Interviewer: The target is ribosomal protein L7Ae from Acidaminococcaceae: MSEKDVAGALGLAQKAGKISSGDLGVKDALSGGKAKLLVIAADASPNTVKELKFLAEKASVPVISCMKRTELGLCIGKAPRAAVAVMDNGFAGLIMKKWNM

The starting binder is a nanobody: EVQLVESGGGLVQAGGSLRLFCAASGFTVSDYPMAWLRQAPGKRREWVALIDDDGDTAYADSVKDRFTISRDNAKNTVSLQMNSLKPEDTAIYFCARYVGGDIDLWGQGTQVTVSS

This is the structural model for those sequences.
């Protein structure tokens, strides 16, 4: 299923040093032009979703909604995360391919 | 035991091409994400190209459209075709296997030197 494949690809991106996570890290990646893809957990709070989608739209960064916060954190070896930013075009493309399958 | 052995490195002029090979033993390359990384003198090791266990690929921006990663399941090898080489591509190139999101195996590397 595509969520498992997305999780795998996120793990590879994290090991390559291409993931930013946590509230400040994601916001900095979006505002600083580093983010190439935003992944928001399906159970992120409505306020978090609204704020991050606004920042991503402003930065022209595509957004997908995938996994619960616990799963999103786990796939990058971290505590639960409402969102992660992918900071590399190659990994962003790989993740989007897995998502669209 | 499990092993990765890189080959195909050498000296090449800028604009030239080179093909690297990574031979795996003790495991099947198509069962794992495999990658090429490189380390230039005085620099940190950086990823270059990846082929995952589904056969999907990803490339670093600095090499996209110039390098192609592929695998040959019959020979149990992963290859890196490097075209339009630049002096900044000079590095030791390492083949690596991922398990559980971590690199758990890599070889000794093969030197690629691109002269201007």
């Amino acid at each position: 299923m595509s969520e498992k494949d997305v999780a795998g690809a996120l793990g590879l991106a994290q090991k390559a040093g291409k993931i930013s996570s946590g509230d400040l890290g994601v916001k900095d990646a979006l505002s600083g032009g580093k983010a190439k893809l935003l992944v928001i957990a399906a159970d992120a709070s409505p306020n978090t979703v609204k704020e991050l989608k606004f920042l991503a739209e402003k930065a022209s960064v595509p957004v997908i909604s995938c996994m619960k916060r616990t799963e999103l954190g786990l796939c990058i070896g971290k505590a639960p995360r409402a969102a992660v930013a992918v900071m590399d075009n190659g990994f962003a493309g790989l993740i989007m391919k897995k998502w669209n399958m | 035991e499990v092993q990765l052995v890189e080959s195909g490195g050498g000296l090449v002029q800028a604009g030239g091409s080179l093909r690297l090979f990574c031979a795996a033993s003790g495991f099947t390359v198509s069962d794992y994400p495999m990658a090429w990384l490189r380390q230039a003198p005085g620099k940190r090791r950086e990823w270059v190209a990846l082929i995952d266990d589904d056969g999907d690929t990803a490339y670093a921006d600095s090499v996209k459209d110039r390098f192609t990663i592929s695998r040959d399941n019959a020979k149990n090898t992963v290859s890196l075709q490097m075209n339009s080489l630049k002096p900044e591509d000079t590095a030791i190139y390492f083949c690596a296997r991922y398990v559980g999101g971590d690199i758990d195996l890599w070889g000794q590397g093969t030197q690629v030197t691109v002269s201007s």

Where do they meet?

Designer: On a largely helical surface. Binder P33, W47, L50, A58 and Y98 cover a hydrophobic patch around target L12, F91 and L94, while binder aspartates pair with target K15, K97 and K98. Numbering runs sequentially along each chain. All structures and binding outcomes here are computed, not measured.

Interviewer: Is the T57N, Y59K, Y98E version a better binder than the start?

Designer: No, it's predicted to be far poorer. Y98 in CDR3 lies against target L12 and K15, while the two CDR2 residues only graze the target. The variant has no reliable pose. Losing the ring may matter, but no mutation is isolated.

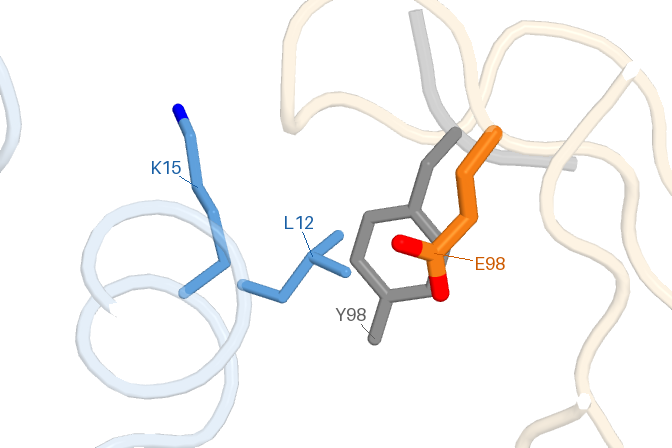
Y98E beside target L12 and K15, with the old side chain gray, the new one orange and target residues blue. The close-ups each come from a single predicted structure, whose polar contacts are dashed; only those that persist from model to model count as bonds in the text.

Interviewer: Would it bind better or worse after L50F and Y98M?

Designer: Much worse, the prediction says. Both original residues touch target L12, and the variant can't be placed confidently. The replacements are hydrophobic too, so shape may count.

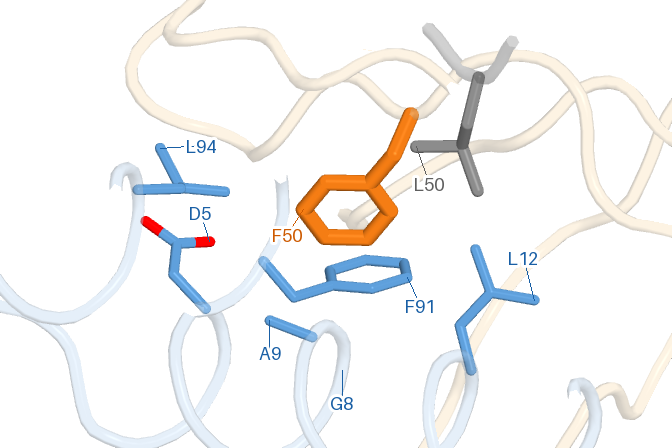
L50F near target L12, F91 and L94.

Interviewer: Claim: P33D, T57A and D102E improve on the start. Agree or disagree?

Designer: Disagree; modelled binding is far worse. P33 in CDR1 rests on target L12, and binder D102 forms a salt bridge with target K15. The new pose is uncertain, though a carboxylate beside leucine could be costly.

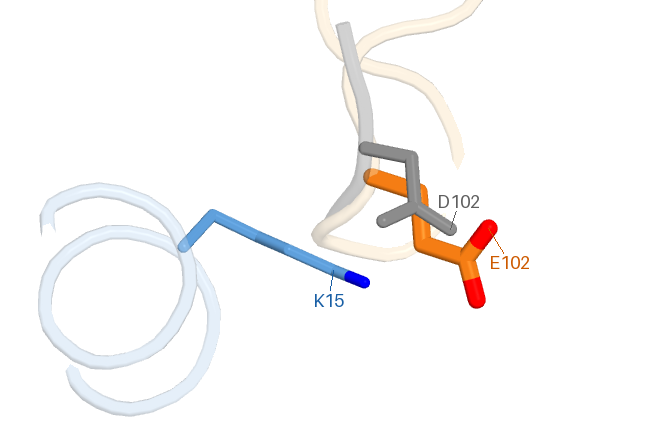
D102E beside target K15.

Interviewer: Do D54E, D56T and G101N make it a better binder?

Designer: No, a far worse one in the model, with no clear placement. D54 and D56 in CDR2 pair with target K98, and D56 also with target K97. Threonine removes one of those charges, a plausible cause.

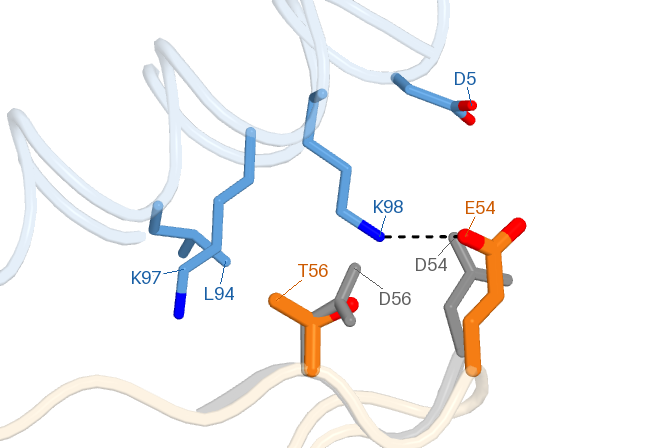
D56T and D54E near target D5, K97 and K98.

Interviewer: Is G101S likely to harm binding?

Designer: No, it's predicted to help, and it carries forward. Glycine in CDR3 only brushes target G11 and K15, whereas serine settles against G11. A small side chain probably suits the space over that helical glycine. The gain comes despite binder D102 losing its salt bridge.

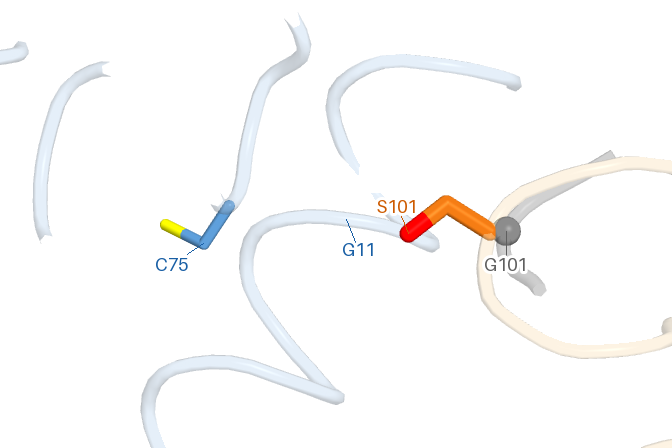
G101S near target G11 and C75.

Interviewer: Is the D52Y version better than the best design so far?

Designer: No, it's computed to be much poorer. Binder D52 pairs with target K98, and with tyrosine no dependable pose emerges. This mutation acts alone, so lost charge, added bulk or both are likely responsible.

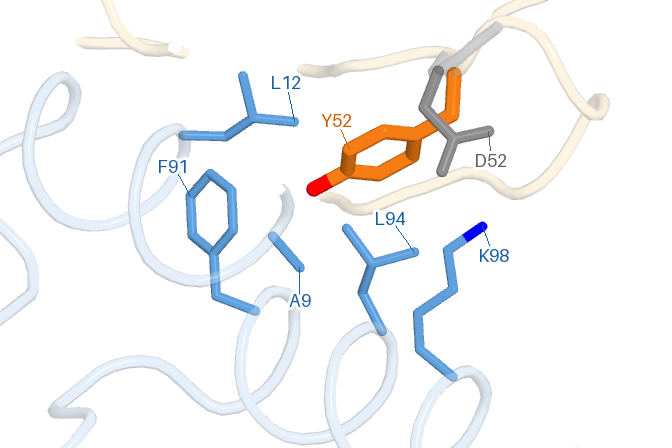
D52Y laid onto the earlier design's pose, near target L12, L94 and K98.

Interviewer: Better or worse after D56S and D102T?

Designer: Far worse, by the prediction, and the pose is unresolved. Binder D56 bridges to target K97 and K98, while D102 now hardly reaches target K15. That makes D56 the likelier loss, though this step can't separate them.

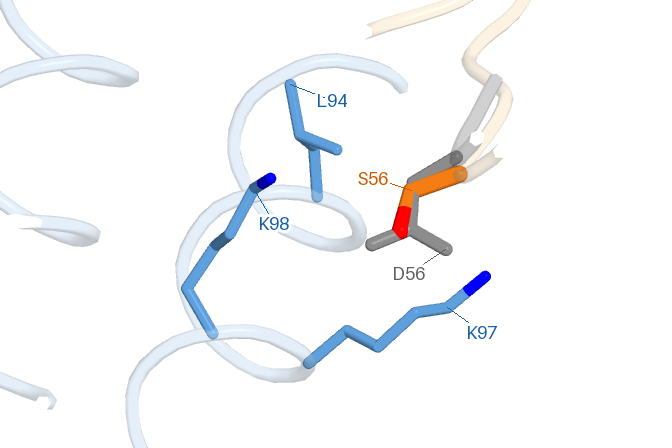
D56S near target L94, K97 and K98.

Interviewer: Suppose I say T57I with G100Q beats the best design so far. Agree?

Designer: Agree, it's expected to bind better, and both mutations stay. The old residues skim target L94 and L12 respectively; neither new one holds a lasting contact. Binder D102 regains its salt bridge to target K15, while framework D61 eases off target N89. Any benefit may be indirect.

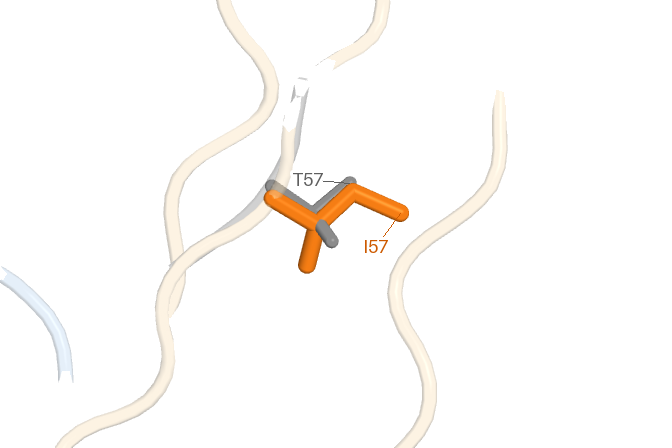
T57I, with no target residue close enough to draw.

Interviewer: Do D31S, P33G and D53S improve it?

Designer: Yes, predicted binding improves, and all three are kept. Positions 31 and 53 have no stable contact before or after, and glycine gives up proline's contact with target L12. Elsewhere, binder L50 shifts from target L12 to L94, D61 returns against target N89, and Q100 hydrogen-bonds to the backbone of target K4. Binder Y98 and I103 loosen from target K15. The interface seems to resettle, but no single mutation earns the credit.

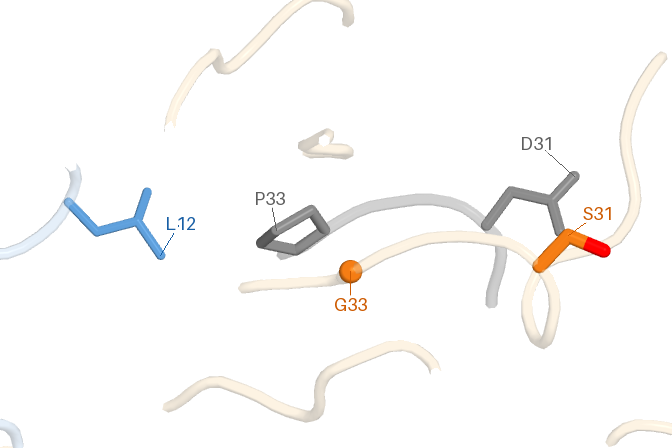
P33G and D31S with target L12.

Interviewer: Is Y59F likely to be harmful?

Designer: No, it's predicted to be neutral, and it isn't kept. Tyrosine grazes target G90, and phenylalanine grazes target D88 and G90, so the hydroxyl appears to add little.

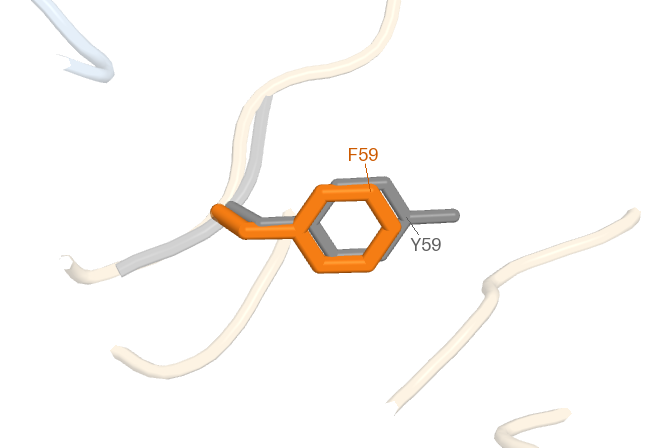
Y59F, with no target residue near enough to show.

Interviewer: Is the L50Y, D52E version a better binder?

Designer: No, a far poorer one as modelled, without a trustworthy pose. Binder L50 nestles against target F91 and L94, and D52 pairs with target K98. Glutamate keeps the charge, so extra size at either position may be the trouble.

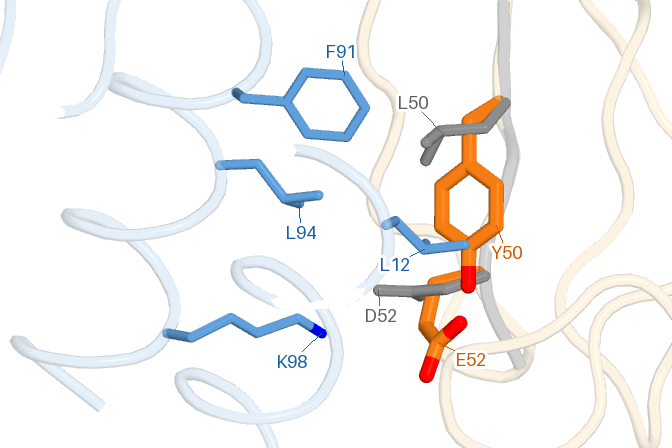
L50Y and D52E laid onto the earlier design's pose, near target F91, L94 and K98.

Interviewer: Would binding be better or worse after D56V, S101Q and I103Q?

Designer: Much worse, in the prediction, with no settled placement. Valine can't make D56's salt bridges. Binder S101 now fits against target G8, G11 and L12, its backbone hydrogen-bonding to target K15, and glutamine may crowd that spot. Binder I103 makes only glancing contact.

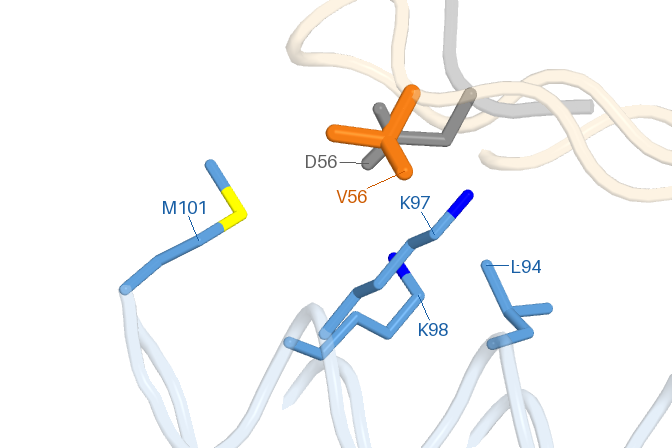
D56V near target K97, K98 and M101.

Interviewer: Claim: L50I, D56P and Y59W give a better binder. Agree or disagree?

Designer: Disagree; computed binding is far worse, and the new contacts are unclear. Proline removes the charge facing target K97 and K98 and constrains CDR2, while isoleucine may fit target F91 and L94 less well.

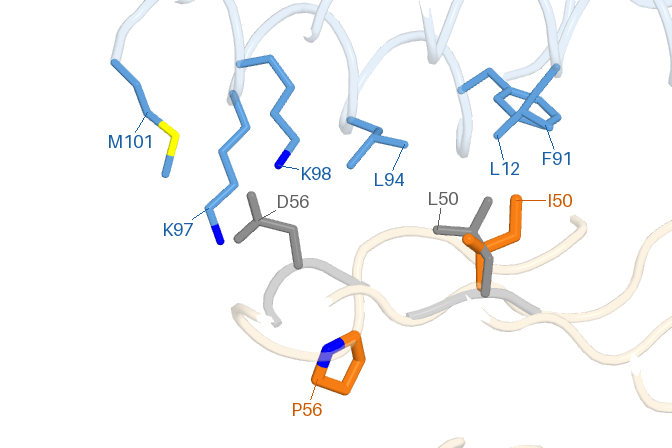
L50I and D56P laid onto the earlier design's pose, near target F91, L94, K97 and K98.

Interviewer: Do D52E, A58Q and Y98V make it better?

Designer: No, it's predicted to be far worse. The original residues meet target K98, L94 and L12 respectively, and the variant finds no convincing pose. Two side chains lengthen and one shrinks; any could spoil the fit.

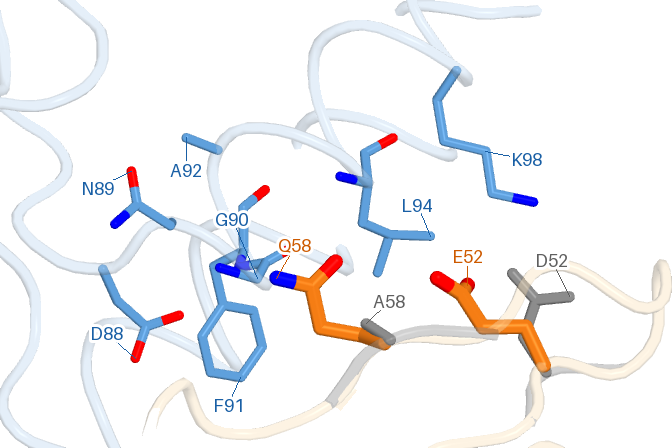
A58Q and D52E laid onto the earlier design's pose, near target G90, L94 and K98.

Interviewer: Are Q100T and S101K likely to hurt?

Designer: Yes, they're expected to hurt badly, leaving the pose uncertain. Threonine may not reach the backbone of target K4 as glutamine does, and lysine brings bulk and positive charge close to target K15.

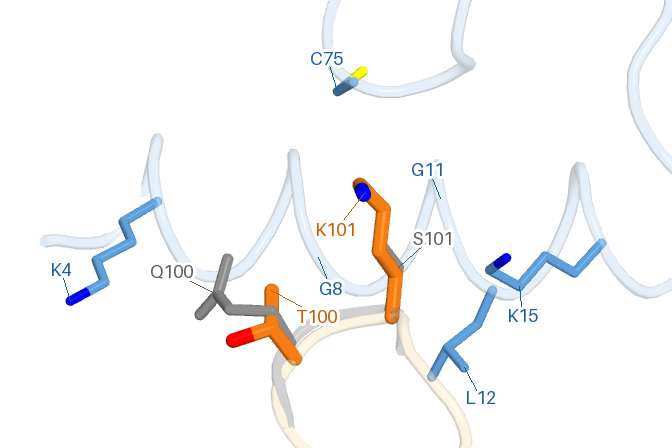
S101K and Q100T near target K4, G8, G11 and K15.

Interviewer: Is the L50E, I103R version better than the best design so far?

Designer: No, it's modelled as much poorer, with no firm placement. Glutamate replaces leucine against hydrophobic target F91 and L94, and arginine replaces an isoleucine that skims target K15. Either charge could be unwelcome.

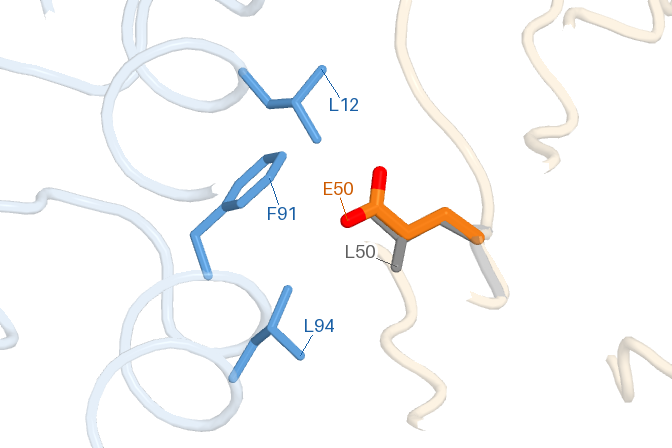
L50E laid onto the earlier design's pose, near target L12, F91 and L94.

Interviewer: Which design is best overall?

Designer: The one carrying D31S, P33G, D53S, T57I, G100Q and G101S. It has a confidently modelled interface and is predicted to bind far better than the start: EVQLVESGGGLVQAGGSLRLFCAASGFTVSSYGMAWLRQAPGKRREWVALIDSDGDIAYADSVKDRFTISRDNAKNTVSLQMNSLKPEDTAIYFCARYVQSDIDLWGQGTQVTVSS

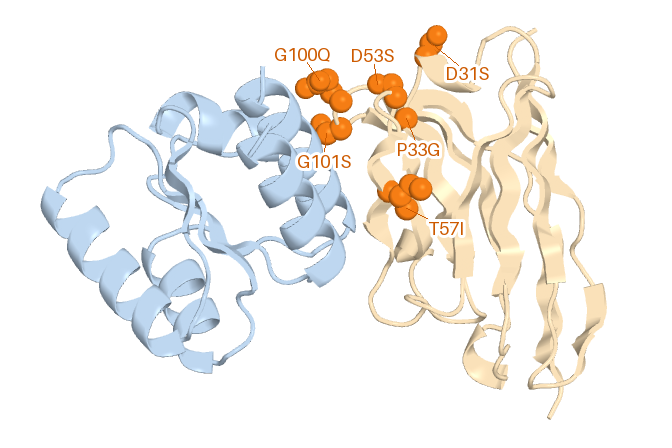
The final complex, target pale blue and binder pale orange, with side chains that differ from the start as orange spheres.

Interviewer: What does this target want from a binder?

Designer: The predictions favor aspartates at binder 52, 54 and 56, facing target K97 and K98, though only D52 is tested alone. They favor hydrophobic W47, L50, A58 and Y98 over target L12, F91 and L94. Framework W47 and D61, never varied, hydrogen-bond to target D88 and N89 respectively. In CDR3, the favored arrangement has a small serine at 101 against target G8 and G11, Q100 reaching the backbone of target K4, and D102 pairing with target K15.

They disfavor replacing those CDR2 aspartates, altering L50 or Y98, and putting anything large at 101. Most of those warnings come from combined mutations, so the blame on any one position remains an inference.